Researcher: A methionine sits amid charged side chains on a mostly helical face of our target, a bacterial DUF86 domain-containing protein. The binder is an antibody Fv, numbered sequentially along each chain rather than by an antibody scheme.

The target is: MVFKRESIEDRLMKLDQALKVLEEYKSISWDKYQADIKIQWIIERGFIIIAEMVFDIGAHILSSIYREYCDEYEEIIKGVAGKQIISQNLAKGLEGFGGFRNVLIHEYVKLDAKKVYDALTAKLDILERFKKEIAEWVAKQG

The starting design is: VH: EVQLVESGGGLVQPGGSLRLSCAASGFTISDGYVHWVRKAPGKGLEWVARIYATLKLIRYADSVKGRFTISADTSKNTAYLQMNSLRAEDTAVYYCSRGGVIPPRYMAYWGQGTLVTVSS VL: DIQMTQSPSSLSASVGDRVTITCRASQDIDDYLAWYQEKPGKAPKLLIYSADSLQSGVPSRFSGSRSGTDFTLTISSLQPEDFATYYCQQTDEVPFTFGQGTKVEIK

Computed backbone of the complex, before any changes:
Amino acid sequence: MVFKRESIEDRLMKLDQALKVLEEYKSISWDKYQADIKIQWIIERGFIIIAEMVFDIGAHILSSIYREYCDEYEEIIKGVAGKQIISQNLAKGLEGFGGFRNVLIHEYVKLDAKKVYDALTAKLDILERFKKEIAEWVAKQG
Amino acid sequence: EVQLVESGGGLVQPGGSLRLSCAASGFTISDGYVHWVRKAPGKGLEWVARIYATLKLIRYADSVKGRFTISADTSKNTAYLQMNSLRAEDTAVYYCSRGGVIPPRYMAYWGQGTLVTVSS
Amino acid sequence: DIQMTQSPSSLSASVGDRVTITCRASQDIDDYLAWYQEKPGKAPKLLIYSADSLQSGVPSRFSGSRSGTDFTLTISSLQPEDFATYYCQQTDEVPFTFGQGTKVEIK
Repeated sequence: MVFKRESIEDRLMKLDQALKVLEEYKSISWDKYQADIKIQWIIERGFIIIAEMVFDIGAHILSSIYREYCDEYEEIIKGVAGKQIISQNLAKGLEGFGGFRNVLIHEYVKLDAKKVYDALTAKLDILERFKKEIAEWVAKQG
Repeated sequence: EVQLVESGGGLVQPGGSLRLSCAASGFTISDGYVHWVRKAPGKGLEWVARIYATLKLIRYADSVKGRFTISADTSKNTAYLQMNSLRAEDTAVYYCSRGGVIPPRYMAYWGQGTLVTVSS
Repeated sequence: DIQMTQSPSSLSASVGDRVTITCRASQDIDDYLAWYQEKPGKAPKLLIYSADSLQSGVPSRFSGSRSGTDFTLTISSLQPEDFATYYCQQTDEVPFTFGQGTKVEIK
């Protein structure tokens, strides 16, 4: 697989769009969140998109530049941090996001609405930082 | 409705400068790629530059690198092309364009163009 | 840079004719290929994206196809409003280069 800056940029655009949608809801109260399934679906879909873009970006960089193929989310985050593509502090802040992704995608019946709400209020800043650090890295690649 | 309106074209001497504007409505200009494309008299289309302002991602064609600067002002919802050290071969109608949300990379929305004439 | 070689440079055709325009990429560009129509004094109009996907509002007589690095725009039955210049563009990697154009003229 050949590294394509444009593939990263496409995924950064999807990530940016999803984060902007979630940011509109960042100040929502728990009471309003739990009462409105349409808002829950918007936020859940936003996190699914974010999680897939983070996974796909990391996997592409590792496979196309370093020929490293990771099956697990945490391996991907550790790998790109080890290559200094993202900071170690950012990698540490993303711990546990792999488990959250797995529930959203593979175990939706087990999804706890309170955990999604807590992620909305607590995790957007770290995900914004991932977007920023990848955008800075990709801008240097050409 | 998505709209793009270019302005700032005109007649300029070789070595001169000109700033083109691309005013956007119906979308936020910094939240995606905006491109400049030009068409010289008797010639085809040439991609010039692009910017994704929120991500700070900018690229230029080799023919304009070092002379042109693309930028965006989110508060005015406007992109700019600052053209310095202008040459006769920069004479063209300049278009700004924006891709749709899905799929990206394709120029689905175009302004009407603004003419730049570089002549002694 | 990816070179886009477009042929023919021009053609003459009658209303009702089937018209075929070809574009060859200098390397694999996957399906990152668009077709545009340009008329004098007007901005280019996107016809086809992703090699074979018809843009909204474009008549179904326009179609695109891909075979490896060869791309084709077909107009199944040419109409009076289709006399224009047509460009392909690759969007696989920057710079997003255009073909040289094909002018379709009335016979």

Modeller: Every structure and binding effect here is predicted from modelled interfaces, not measured.

Researcher: The first candidate has heavy Y52D and light V94H. Heavy Y52 rests against target M13 and D16 and hydrogen-bonds to the latter, while light V94 makes a backbone hydrogen bond to target E6. Are these mutations likely to hurt the interaction?

Modeller: Yes, they are predicted to hurt it badly. Light H94 keeps the backbone bond and adds another hydrogen bond to target E6, but heavy D52 only grazes target M13. Replacing a broad ring with a short acid near target D16 probably sacrifices both fit and charge compatibility. The starting design remains the incumbent.

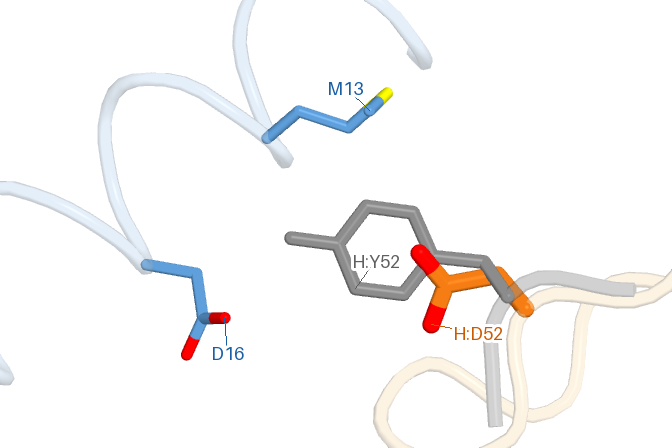
Heavy Y52D is shown with target M13 and D16, with the old side chain gray, the new one orange and target residues blue. These views use one predicted model apiece and draw its polar contacts as dashes; only those that persist from model to model count as bonds in the text.

Researcher: Next come heavy T54M, L55M and R105H with light D92H. Heavy T54 skims the target, and heavy L55 nestles against target L12, K131 and A135. Heavy R105 lies against target E6 and forms a salt bridge with D10, while light D92 pairs with target K4. Can this candidate out-bind the incumbent?

Modeller: No, it is predicted to fall far short. No reliable pose emerges, so the new contacts are unknown. Histidine is mostly uncharged and would be a poor substitute in either salt bridge, which may contribute.

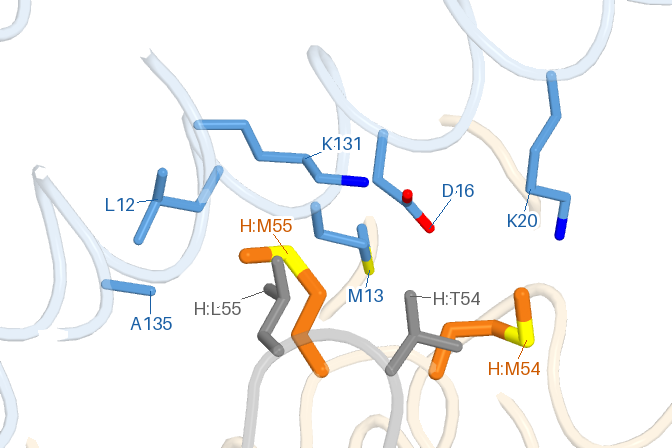
Heavy L55M and T54M are shown with target L12, M13, D16, K20, K131 and A135.

Researcher: Heavy P103L and light D52T replace residues that have no stable contact with the target. In what direction, if any, would they move binding?

Modeller: Upward, by prediction, and both carry forward in a new incumbent. Neither new residue holds the target, so any effect is probably indirect, perhaps through loop shape. Target E6 gains a salt bridge with heavy R50 and packing from light F96, and heavy V101 gains a backbone hydrogen bond to target Q17. Light E93 and V94 lose their links to target K4 and E6.

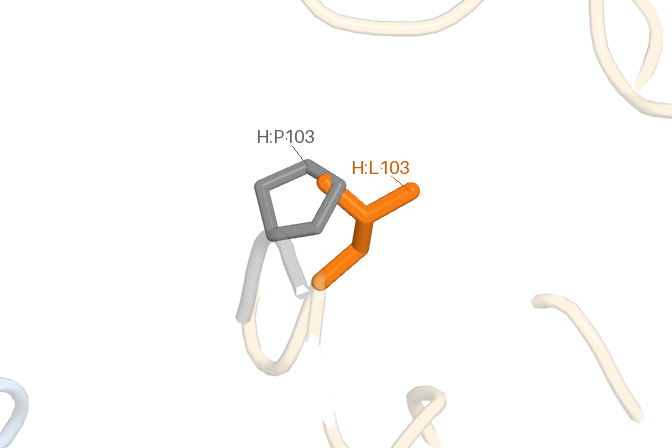
Heavy P103L is shown with no target residue near enough to draw.

Researcher: Consider heavy D31Q and P104K. Heavy D31 lies against target K20 in a salt bridge, though close to the similarly charged target D16, and heavy P104 sits on target M13. Do these cost us anything?

Modeller: Yes, a great deal of predicted binding is lost. Heavy Q31 only brushes target M13 and K20. Heavy K104 fits against target D10 and M13 but brings its positive charge near target K14. The likely problem is an attraction removed and a repulsion added.

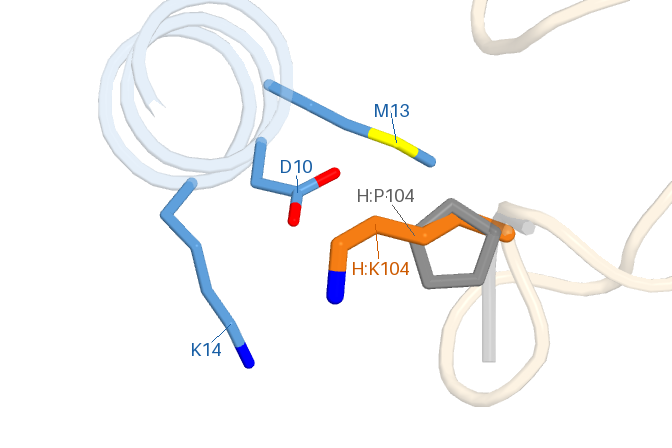
Heavy P104K is shown with target D10, M13 and K14.

Researcher: Heavy T54 hardly reaches target D16, K20 and K131, while heavy L55 covers target L12, K131 and A135. Any binding benefit from heavy T54H with L55F?

Modeller: None; the pair is a large predicted liability. Heavy H54 hydrogen-bonds to target D16 and K131, and heavy F55 adds target D16 to leucine's contacts. However, heavy D31 loses its packing against target K20, and heavy R50 its bridge to target E6. Other bridges form, so the contacts don't readily explain the drop, though the bulkier rings may shift the fit.

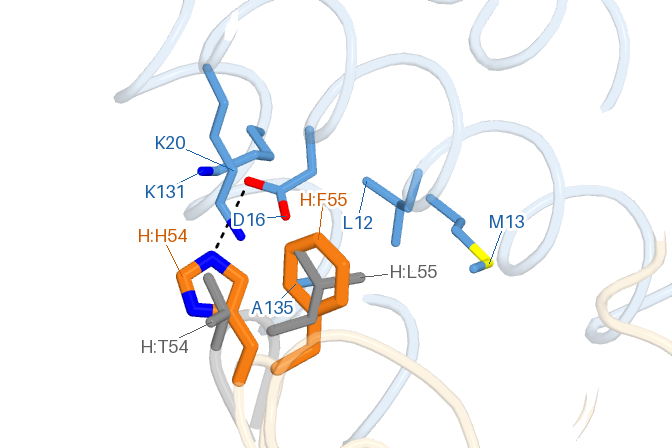
Heavy L55F and T54H are shown with target L12, M13, D16, K20, K131 and A135.

Researcher: Now take heavy G32S and L57I. The glycine grazes target M13, and the leucine leans on target E9, V138 and A139. Is the interaction likely to suffer?

Modeller: Yes, it is expected to weaken. Heavy S32 finds no lasting contact, and heavy I57 meets target E9 and L12, leaving V138 and A139. Isoleucine branches closer to the backbone, which may suit that patch less well. Heavy D31 also stops packing against target K20.

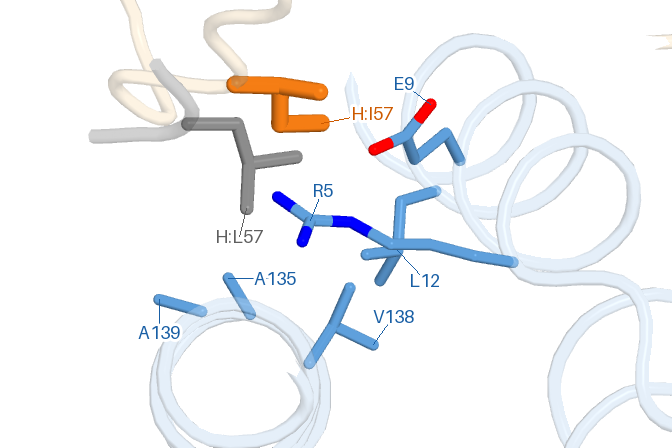
Heavy L57I is shown with target R5, E9, L12, A135, V138 and A139.

Researcher: Heavy V101 has its backbone bond to target Q17, and heavy I102 just brushes target K14. Can heavy V101P with I102T beat the incumbent?

Modeller: No, the prediction is roughly a tie, so neither is kept from this candidate. Both contacts persist, although heavy Y33 slips off target M13. These side chains probably contribute little directly, since the hydrogen bond uses the backbone.

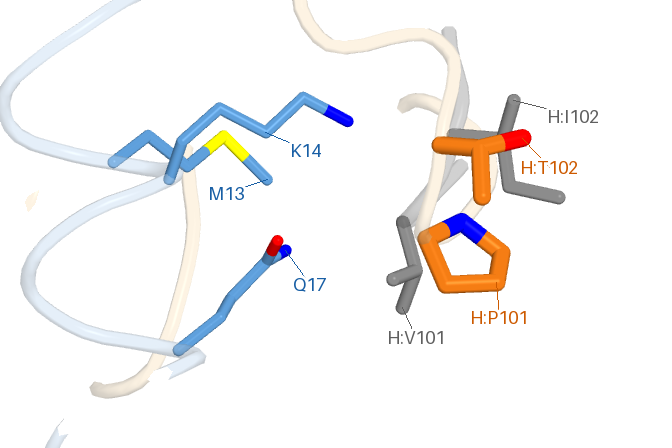
Heavy V101P and I102T are shown with target M13, K14 and Q17.

Researcher: Another candidate pairs heavy Y33W with I102T. The tyrosine hydrogen-bonds to target E9 and lies against E9 and M13, while the isoleucine skims target K14. Which way, if any, does binding move?

Modeller: Predicted binding moves upward, and both mutations enter the incumbent. Heavy W33 keeps only the packing against target E9, and heavy T102 has no stable contact. Heavy R50 loses its bridge to target E6, but heavy R59 now bridges target E6 and E9, and heavy R105 settles against target D10. The larger ring may help seat these arginines on the acidic patch, though its effect is not isolated.

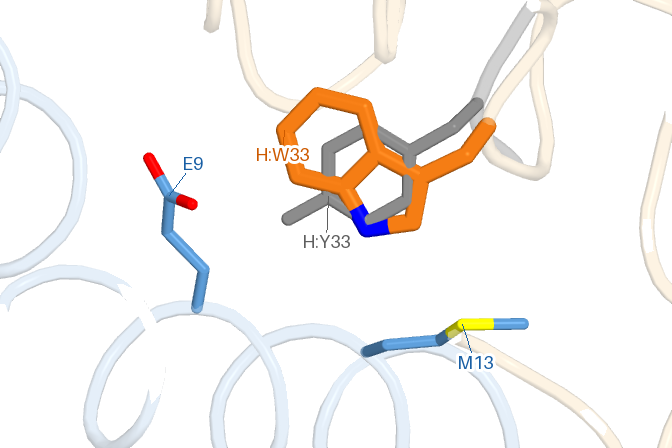
Heavy Y33W is shown with target E9 and M13.

Researcher: Here are heavy D31Y, Y52V and L57F with light Y32L. Heavy D31 pairs with target K20, heavy Y52 holds target M13 and D16, heavy L57 covers target V138 and A139, and light Y32 grazes target D10. Any benefit?

Modeller: None; the set is a severe computed liability. Its pose is too uncertain to read contacts from. Disturbing a salt bridge, an aromatic contact and a nonpolar patch together may remove too much support.

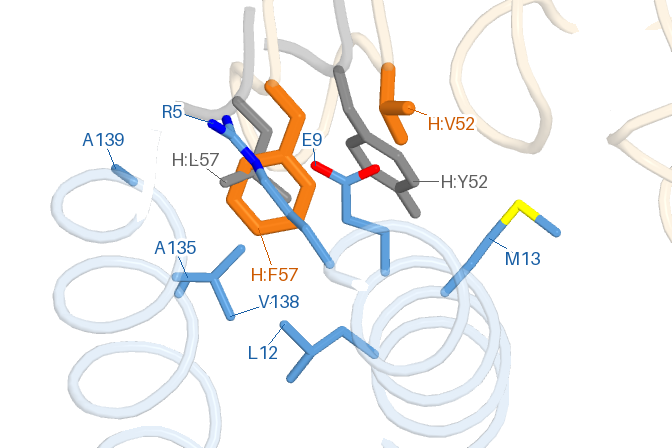
Heavy L57F and Y52V are shown with target R5, E9, L12, M13, A135, V138 and A139.

Researcher: Heavy Y52N replaces that same ring on target M13 and D16, and light D92N replaces the acid paired with target K4. Is there a cost?

Modeller: Yes, modelled binding drops. Heavy N52 scarcely reaches target M13, and light N92 only skims target K4 and E6. Asparagine seems too small to stand in for tyrosine, and it lacks aspartate's charge.

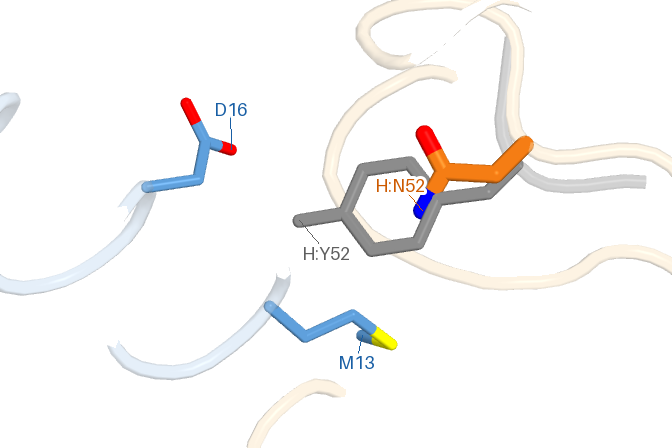
Heavy Y52N is shown with target M13 and D16.

Researcher: What about heavy A53P, T54D, V101P and M107V? Heavy A53 and M107 have no stable target contact. Heavy T54 brushes target D16, K20 and K131, and heavy V101 now only grazes target K14 and Q17. Is this likely to hurt?

Modeller: No, it is predicted to help, and all four join the incumbent. Heavy D54 forms a salt bridge with target K20, despite sitting near target D16. Heavy P101 and T102 make backbone hydrogen bonds to target Q17 and K14, respectively, and heavy P104 shifts from target M13 to D10. Heavy P53 and V107 still make no stable contact. The new bridge and loops stiffened by proline could both contribute.

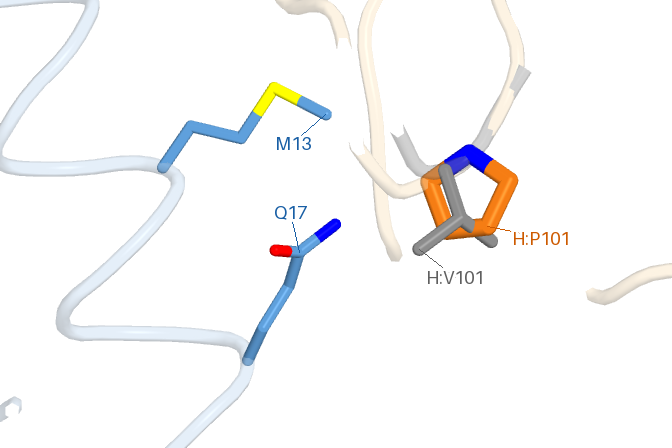
Heavy V101P is shown with target M13 and Q17.

Researcher: Heavy D31Y and T102Q alter an acid paired with target K20 and the residue whose backbone bonds to target K14. Can they out-bind the incumbent?

Modeller: No, they fall short in the prediction. Heavy Q102 keeps the backbone bond, and heavy Y31 still lies against target K20 but cannot form a salt bridge. That lost charge is the likeliest cause, even though heavy D54 gains a bridge to target K131.

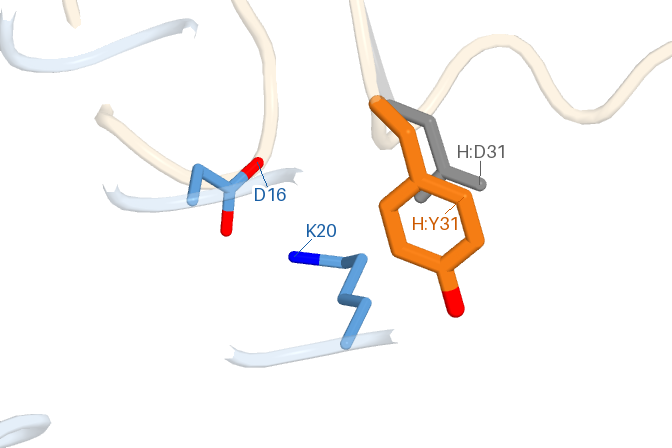
Heavy D31Y is shown with target D16 and K20.

Researcher: Take heavy G99S and P101V with light Y32F and E93V. Heavy G99 has no lasting contact, heavy P101 bonds to target Q17, light Y32 brushes target D10, and light E93 again bridges target K4. Where does binding go, if anywhere?

Modeller: Downward, as computed. Heavy V101 retains the backbone bond, while heavy S99 and light F32 have no stable contact. Light V93 rests against target E6 instead of pairing with K4, and that trade plausibly accounts for some of the decline.

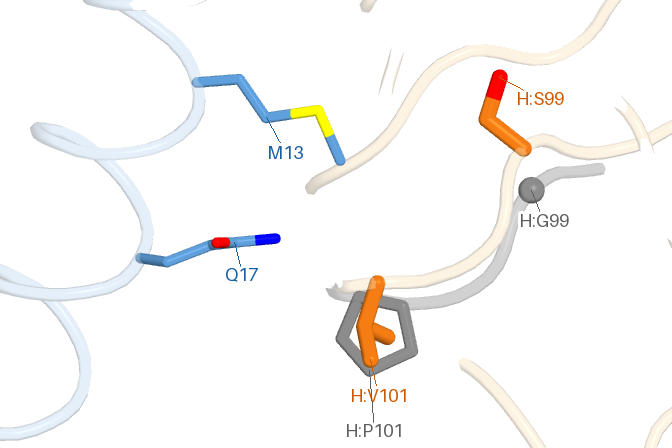
Heavy P101V and G99S are shown with target M13 and Q17.

Researcher: Heavy L55 sits on target L12, K131 and A135, and light D92 bridges target K4. Does heavy L55F with light D92S cost anything?

Modeller: Yes, predicted binding falls sharply. Light S92 barely reaches target K4 and E6. Heavy F55 again spreads onto target D16, and heavy D31 again loses its packing against target K20. Both crowding and the missing bridge may matter.

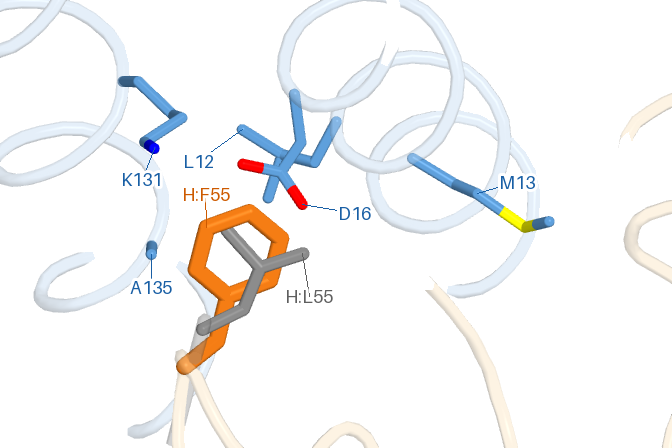
Heavy L55F is shown with target L12, M13, D16, K131 and A135.

Researcher: Which design comes out best overall?

Modeller: The incumbent carrying heavy Y33W, A53P, T54D, V101P, I102T, P103L and M107V with light D52T. It is predicted to bind far better than the start, with a confidently modelled interface.

Its sequence is: VH: EVQLVESGGGLVQPGGSLRLSCAASGFTISDGWVHWVRKAPGKGLEWVARIYPDLKLIRYADSVKGRFTISADTSKNTAYLQMNSLRAEDTAVYYCSRGGPTLPRYVAYWGQGTLVTVSS VL: DIQMTQSPSSLSASVGDRVTITCRASQDIDDYLAWYQEKPGKAPKLLIYSATSLQSGVPSRFSGSRSGTDFTLTISSLQPEDFATYYCQQTDEVPFTFGQGTKVEIK

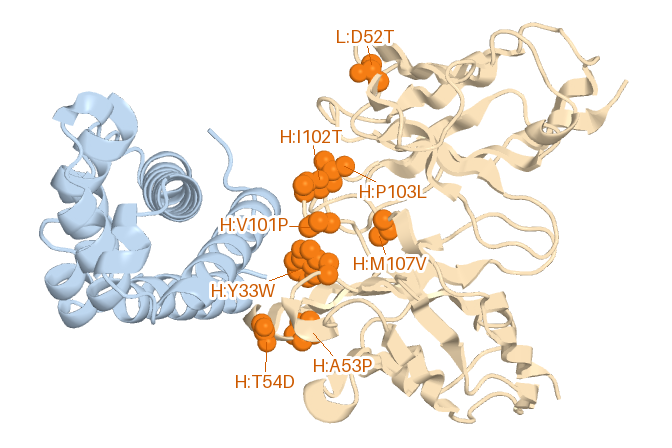
The final complex is shown with the target pale blue, the binder pale orange and side chains that differ from the start as orange spheres.

Researcher: So what does this target want from a binder?

Modeller: The mutations come in groups, so single-position preferences are inferences. The predictions favor tyrosine at heavy 52 against target M13 and D16, and leucines at heavy 55 and 57 over target L12, A135, V138 and A139.

Around these, they favor complementary charges: acids at heavy 31 and 54 for target K20, acids at light 92 and 93 for target K4, and arginines at heavy 50, 59 and 105 for target E6, E9 and D10. Tryptophan at heavy 33 fits against target E9, while heavy 101 and 102 bond through the backbone and appear more tolerant.

They disfavor shrinking heavy 52, enlarging heavy 55, reshaping heavy 57, neutralizing the salt-bridging residues, or placing a positive charge beside target K14.